Target, the sulfurtransferase-like selenium metabolism protein YedF from Bacteria: MKTIDCRGLACPGPVIQTKKQMEEMGPGTTFALEVDSKAGRENVLRFARGKGGAVRVENLEGNTFRLTITSPQQTLSGAARPSAAVFITSDRLGRGDDKLGAILMEGFISTLVEQDTAPDMILMMNSGVRLAVEDSPVLGSLRALVDRGCEILVCGTCLDFFSLKDKLGVGVVSNMFDIQAALLKASTVIRP
Binder, a 94-residue minibinder, as it stood at the start: GLSPAELEALYEANRRELKEIHRIFSRKVQELEKDPANKEEGREIFRHGARFDEALYALVRDHPELTLEEFLEALRNDPDYREDYEVVMAILAQ

Structure prediction before any mutation:
Amino acid sequence: MKTIDCRGLACPGPVIQTKKQMEEMGPGTTFALEVDSKAGRENVLRFARGKGGAVRVENLEGNTFRLTITSPQQTLSGAARPSAAVFITSDRLGRGDDKLGAILMEGFISTLVEQDTAPDMILMMNSGVRLAVEDSPVLGSLRALVDRGCEILVCGTCLDFFSLKDKLGVGVVSNMFDIQAALLKASTVIRP
Amino acid sequence: GLSPAELEALYEANRRELKEIHRIFSRKVQELEKDPANKEEGREIFRHGARFDEALYALVRDHPELTLEEFLEALRNDPDYREDYEVVMAILAQ
């Protein structure tokens, strides 16, 4: 097992080495990394677990901490599958009849709860932000998706435009930059 | 200083922690609101959570080198957000 000595490296040196090693050795591999500060330990632990890695921490002599890190196994059913984002820019699905569009959007979101896999993210802009407020007919569905690990980002400028920021009932206030960054990182974008 | 790649890695890790905090908070608000007598209280608590989240995500974006504990301490010491911090922490402690 390879051991990387990061003692004496200032933050964020240990995280950089962890990232580099996880990328170079590939999925399912195990290595050890040693740091000499609690901050370094916690930063490496947080980073590696955030990448899906398993981490075991040992306290060694001399204020040294050893982190044994196993990169996530490339499980093609889960870990390697493309991320999916749902980009909602209207409170109605598609173009056409407004009453049907509202029924279809409600059904689209409620049926996502029924799927075996939830989308990784839901990104809301324009009138789509109305779906995330206190009296929304899909509030319960969106909250269930959050509970399953879906991240919901709701455009703050759009909420302000509709005077709805004080009525947000699900998700996190976000912005154009972060929503665009999420869209650019997604493997699949669904725009209903 | 930190390279762009280093900052991105820290940002992503911090963001995952905040996502988990939000998920737990949201679940606890939902539990509270199951009793109709608590519905308005749950809405008020979520408004505190929304302010908490907005401030915390901004700190994470602007200072990705900090730890979650440091972010939380910054909000605890900020008079504009201390009440929001206290409400959220009380919910998470239940």

The complexes are modelled, and each binding change below is only how a structure prediction model scored that variant's interface. Nothing here was measured, and whether any of these designs really binds is unknown.

The site on YedF mixes charge with a small nonpolar strip. Its acids are E134, D147, E151, D166 and D178, and its bases are R143, K165 and K185. Between them run L168, G169, V170, G171, V172 and V173, which offer mostly backbone and modest hydrophobic side chains.

The binder meets this with two helices. On helix 1, E8 and E12 paired with the target's K185, R15 with E151, R23 and R27 with D147, and E33 with R143. K19 lay against G149 and E151, and H22 against G171 and V172. On helix 2, F46 covered the target's L168, G169 and V170, with R43 and R47 near E134, E54 paired with K165, D53 and Y57 against V172, and R61 paired with D178.

Each mutant below was made on the current lead, which at the outset was the starting design.

## F46L

This change swapped the phenylalanine on helix 2 for leucine. F46 was the binder's main nonpolar contact, its ring resting on the target's L168, G169 and V170.

The mutant scored far below the starting design, which stayed the lead. The model gave no pose it trusted, so there are no new contacts to read. Leucine is just as greasy but smaller and not aromatic, so the likely loss is the broad, flat face that covered this strip.

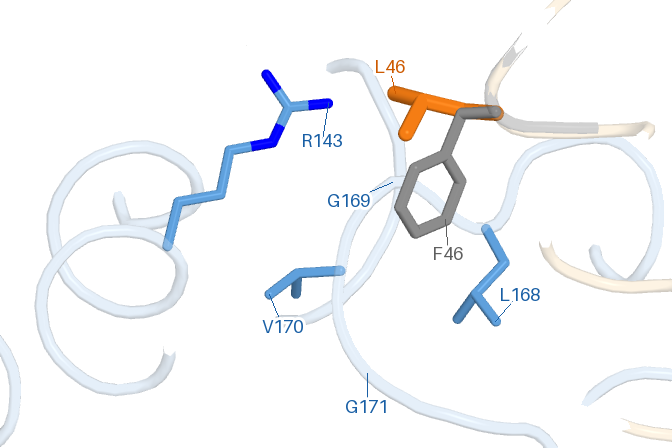
F46L, with the old side chain in gray, the new one in orange, and the target's R143, L168, G169, V170 and G171 in blue. The close-ups each come from a single predicted structure, whose polar contacts are dashed; the text goes by what most predictions agree on, which may be fewer bonds.

## E12V

Here a glutamate on helix 1 became valine. E12 made a salt bridge with the target's K185, alongside E8.

It was a poorer predicted binder, and the lead did not change. V12 had no lasting contact with the target, and the binder shifted in its pose, bringing its T67 against the target's A39. Valine cannot pair with a lysine, so the lost charge is a reasonable explanation, though the shift may have contributed.

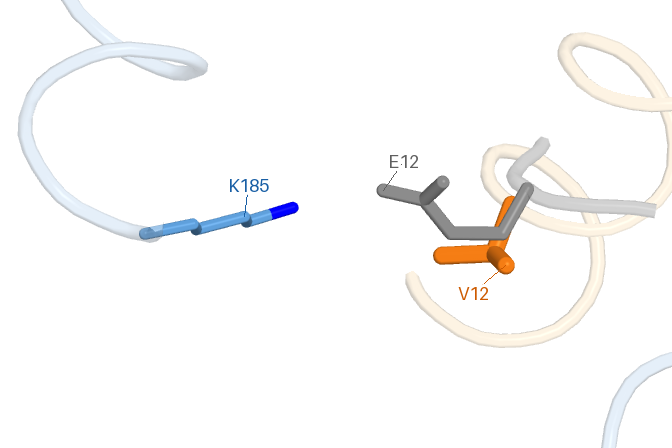
E12V beside the target's K185.

## R43Y

R43, on helix 2, lay against the target's E134. The change put a tyrosine there.

The result was a large predicted loss, with no reliable pose to inspect, and the starting design remained the lead. Tyrosine is big enough to reach a neighbor but carries no positive charge, which probably matters next to a glutamate.

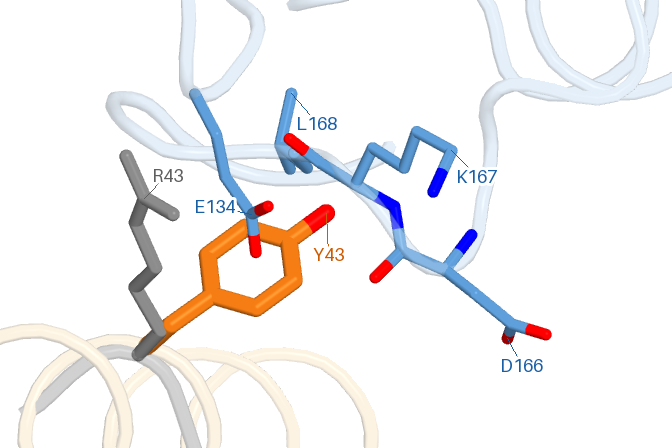
R43Y drawn on the earlier design's pose, with the target's E134, D166, K167 and L168.

## F46Y

Back at position 46, this change kept the aromatic ring and added a hydroxyl. The old F46 covered the target's L168, G169 and V170 and made no hydrogen bond.

This mutant ranked better than the starting design and became the current lead, so everything below carries Y46. The tyrosine kept all three of those contacts and gained a hydrogen bond to the backbone of the target's G171. That extra polar contact, made without giving up the ring, is the likely source of the predicted gain.

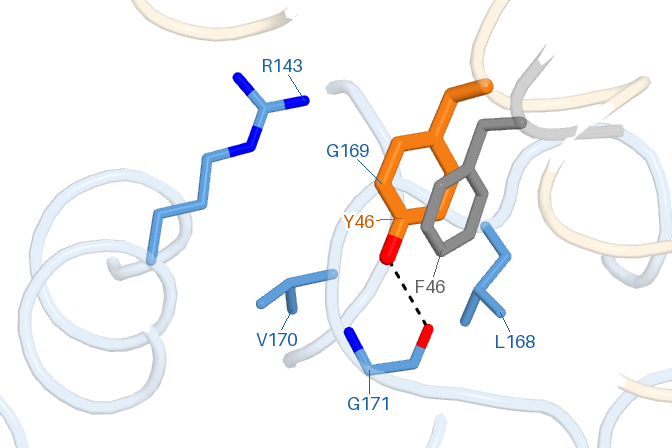
F46Y with the target's R143, L168, G169, V170 and G171.

## D80E

D80 sits in a loop of the binder and had no steady contact with the target. The change to glutamate kept the negative charge and lengthened the side chain slightly.

The score was essentially unchanged, and the lead stayed put. E80 did not reach the target either. A like-for-like swap away from the interface would be expected to do little.

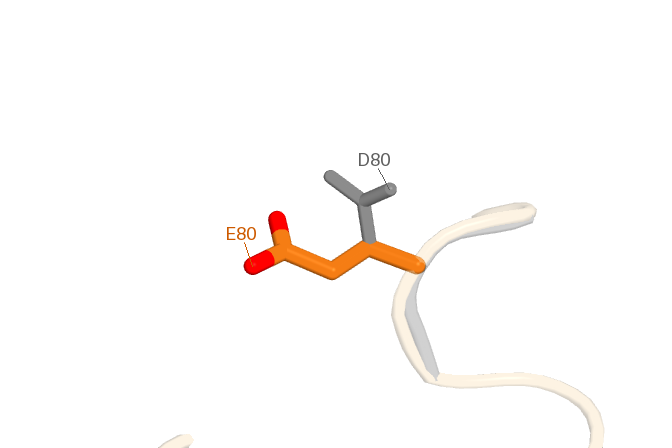
D80E, where no target residue is close enough to be drawn.

## E6S

E6 is near the start of helix 1 and made no steady contact with the target. Serine removed its charge and most of its length.

Even so, the mutant scored below the current lead, which was kept. S6 touched nothing on the target, just like the glutamate before it. The contacts do not explain this predicted loss.

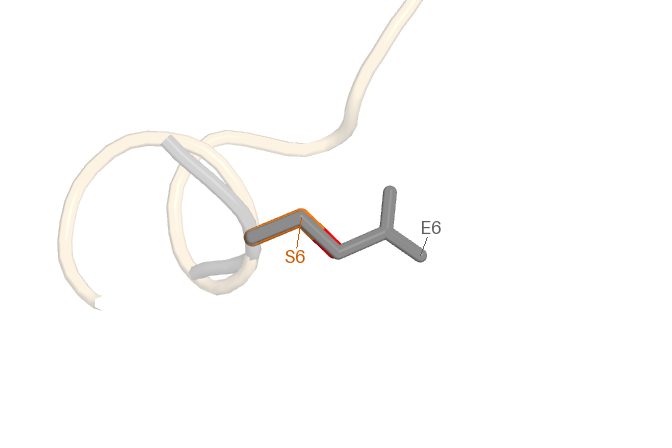
E6S, with no target residue near enough to be drawn.

## Q30W

Q30, toward the end of helix 1, rested on the target's R143. The change replaced it with tryptophan, the largest side chain available.

This was a poorer predicted binder than the lead, which did not change. W30 actually touched more of the target, reaching R143, V146 and V170, but the whole pose shifted. The added bulk may have pushed the helix out of a better position, so that extra contact at one residue did not pay for the move.

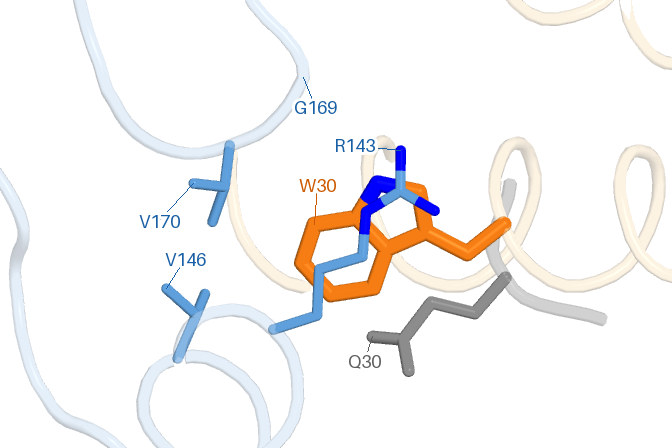
Q30W with the target's R143, V146, G169 and V170.

## E8Q

E8, one helical turn before E12, shared the salt bridge to the target's K185. Glutamine has nearly the same shape but no charge.

The mutant ranked level with the current lead, so the lead stayed. Q8 kept only a glancing contact with K185. E12 was still there to pair with that lysine, which may be why losing one of the two acids cost so little.

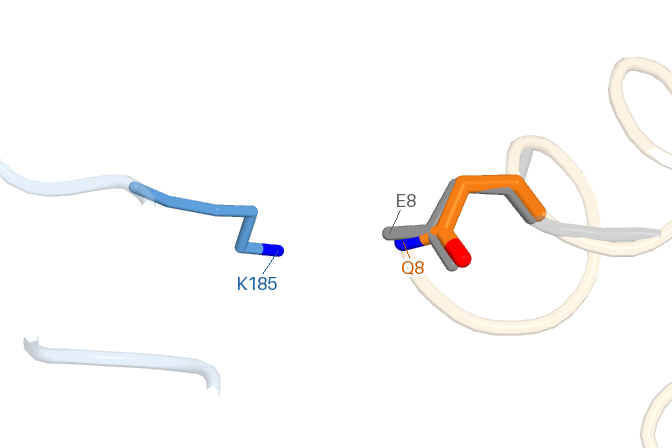
E8Q beside the target's K185.

## K19Q

K19, in the middle of helix 1, made a hydrogen bond to the backbone of the target's G149 and lay against G149 and E151. Glutamine can still form hydrogen bonds, but it is shorter and neutral.

The mutant scored far below the lead, which was retained, and the model offered no pose worth trusting. The loss of reach, or of positive charge near E151, could each account for it; this one change cannot separate them.

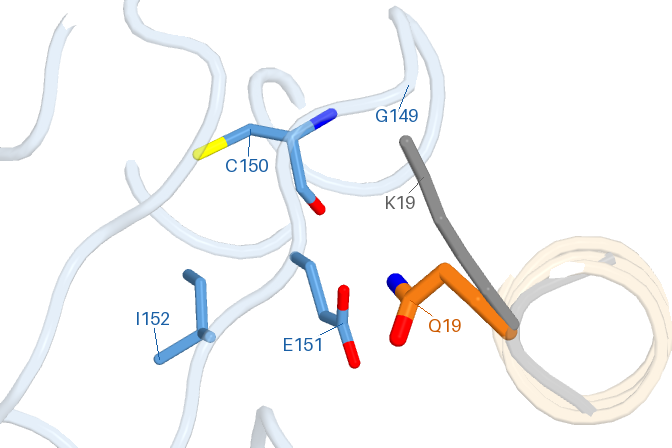
K19Q drawn on the earlier design's pose, with the target's G149, C150, E151 and I152.

## E12R

This change returned to position 12, where E12 paired with the target's K185, and reversed the charge.

The predicted loss was large, the pose was not reliable, and the lead stood. Arginine would place a positive charge next to a lysine, so repulsion is the obvious suspect. E12V, which only removed the charge, had ranked worse by a smaller margin, and that fits the same reading.

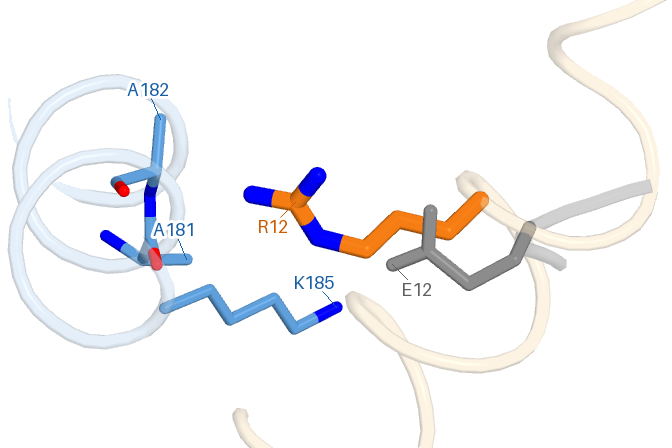
E12R drawn on the earlier design's pose, with the target's A181, A182 and K185.

## R23V

R23 looked like one of the busiest residues on helix 1. It lay against the target's V146 and D147, bonded to the backbone of D147 and formed a salt bridge with the same aspartate. Valine can do none of that polar work.

Yet the score came out about even with the lead, which was kept. V23 only grazed V146 and D147, but the pose shifted and other binder residues found partners: E17 against the target's I16, E20 in a salt bridge with K51, and I21 against P12. These new contacts may have made up for the lost ones.

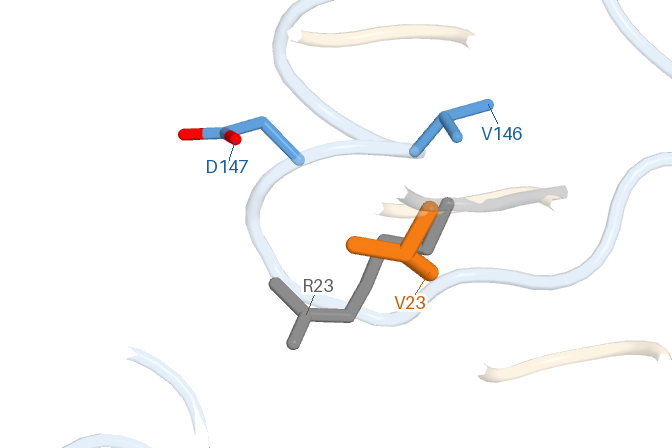
R23V with the target's V146 and D147.

## Q30A

Position 30 came up again, this time going small. As before, Q30 rested on the target's R143, and alanine cut the side chain to a stub.

This mutant scored above the lead and replaced it, so later mutants carry both Y46 and A30. A30 hardly met R143 at all, while the binder's R27 gained packing against the target's D147. Together with the predicted loss from Q30W, this suggests that a small residue suits this spot better than a large one.

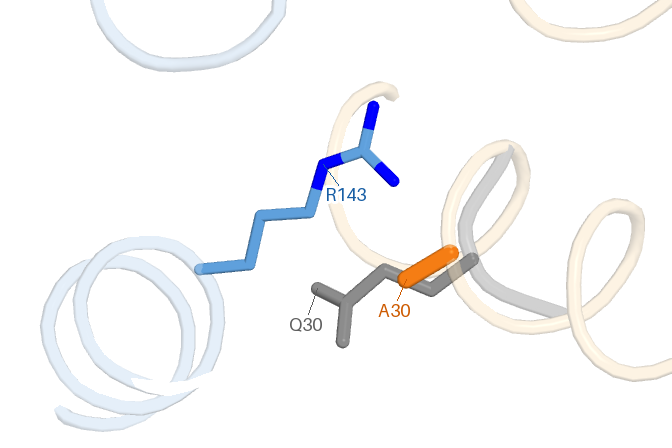
Q30A beside the target's R143.

## R16A

R16, on helix 1, had no steady target contact in the current lead. In the starting design it had sat near the target's K51, a pairing of like charges, so trimming it to alanine might look harmless.

It ranked worse, and the lead held. A16 made no contact either, but the pose shifted and the salt bridge between the binder's R47 and the target's E134 disappeared. That distant loss may account for the drop, though nothing at position 16 itself shows why it happened.

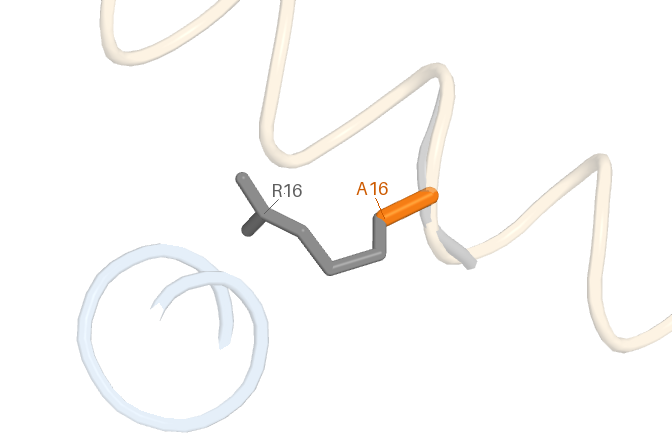
R16A, with no target residue close enough to be drawn.

## R47E

R47, on helix 2, made that salt bridge with the target's E134 and also lay against D166. Glutamate reversed its charge.

The mutant scored far below the lead, which did not change. E47 still touched D166, but the bridge to E134 was gone. An acid facing two acids is expected to be repelled, and the contact that remained was with one of them.

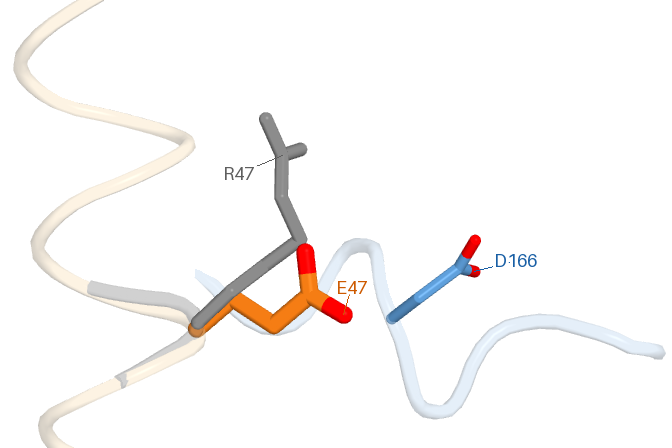
R47E beside the target's D166.

## K34A

K34, near the end of helix 1, did not steadily touch the target. Alanine removed its charge and length.

There was no meaningful difference in score, and the lead remained. A34 made no target contact either, which fits a position that plays little part in the interface.

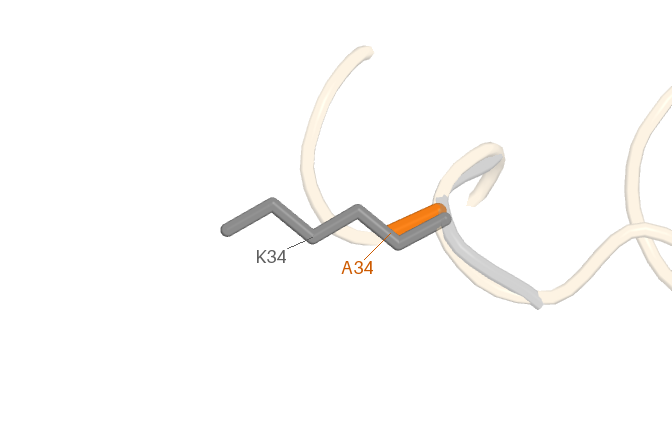
K34A, where no target residue is near enough to be drawn.

## E17Q

E17, on helix 1, had no steady contact in the lead. Glutamine kept its size and dropped its charge.

The score barely moved, so the lead stayed, even though the model showed more contact. Q17 formed a hydrogen bond with the target's R46 and lay against it. The pose also shifted, with the binder's L2 meeting the target's P12 and I16, and E6 meeting K19. Why these additions brought no predicted gain is not clear from the contacts.

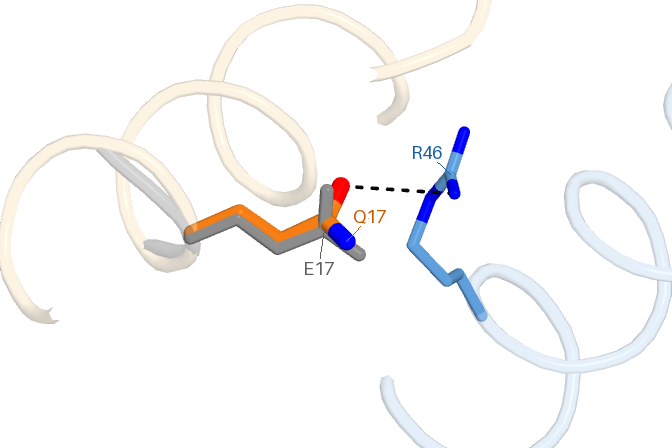
E17Q beside the target's R46.

## A50D

A50, on helix 2, just grazed the target's L168. Aspartate is larger and negatively charged.

This was a far poorer predicted binder, with no trustworthy pose, and the lead was unchanged. A charged group set against a leucine is a poor match, and the extra size may have added to the problem.

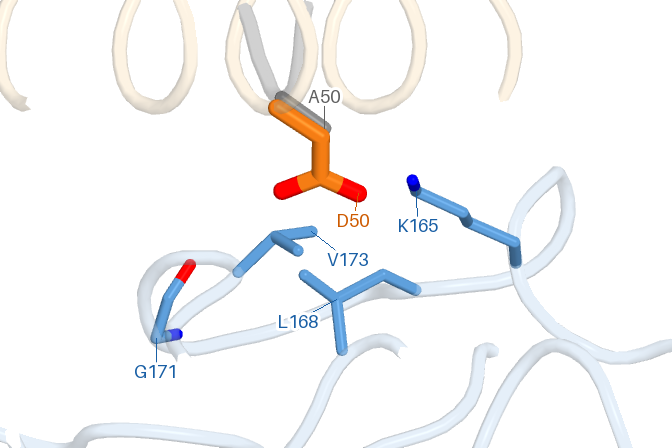
A50D drawn on the earlier design's pose, with the target's K165, L168, G171 and V173.

## Y57H

Y57, also on helix 2, lay against the target's V172. Histidine is a smaller, more polar ring.

The mutant ranked about equal to the lead, which was kept. H57 lost its contact with the target and the pose shifted, yet the score held. The contact with V172 therefore seems to have been worth little in the prediction.

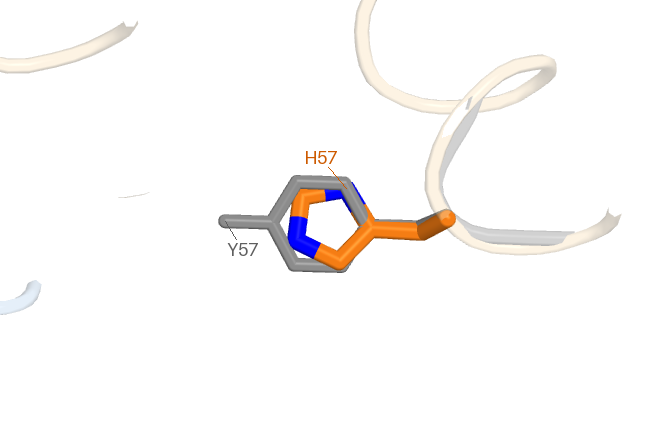
Y57H, with no target residue close enough to be drawn.

## Where it ended

The best design was the starting binder with two changes, F46Y and Q30A. It was predicted to be a far better binder than the start, with a confidently modelled interface.

Final binder: GLSPAELEALYEANRRELKEIHRIFSRKVAELEKDPANKEEGREIYRHGARFDEALYALVRDHPELTLEEFLEALRNDPDYREDYEVVMAILAQ

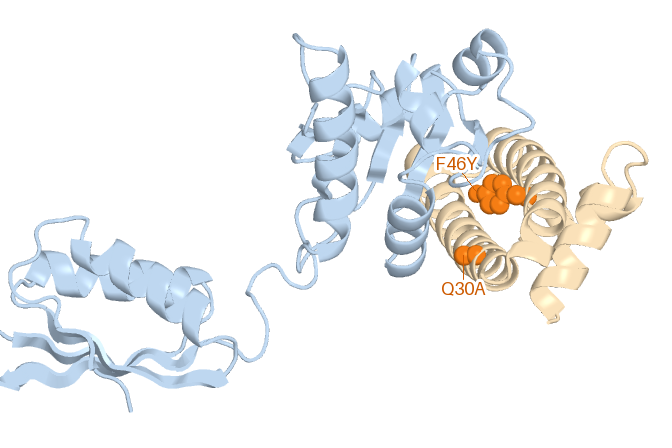
The whole final complex, with the target in pale blue, the binder in pale orange, and the side chains that differ from the start as orange spheres.

## What this target wants from a binder

The predictions favor an aromatic residue at position 46, over the target's L168, G169 and V170. Tyrosine did best, probably because it also bonds to the backbone of G171, while leucine failed badly.

Near the target's acids, they favor positive charge. R47 and R43 sit by E134, and K19 by E151; reversing the charge at 47, or replacing 43 with tyrosine or 19 with glutamine, brought large predicted losses. R23 is the caution: valine there cost nothing overall, though the pose moved.

Near the target's K185, an acid at position 12 is favored. Neutral valine ranked worse and arginine far worse, while E8 could lose its charge with little effect.

Small residues are favored where the helices run close to the target. Alanine beat both glutamine and tryptophan at position 30, and aspartate in place of A50 fared very badly.

Two cautions remain. More contact did not always mean a better score, as Q30W and E17Q showed, and E6S and R16A ranked worse without touching the target. The pairs made by R15, R27, E33, E54 and R61 look sensible by charge, but none was tested by a change of its own.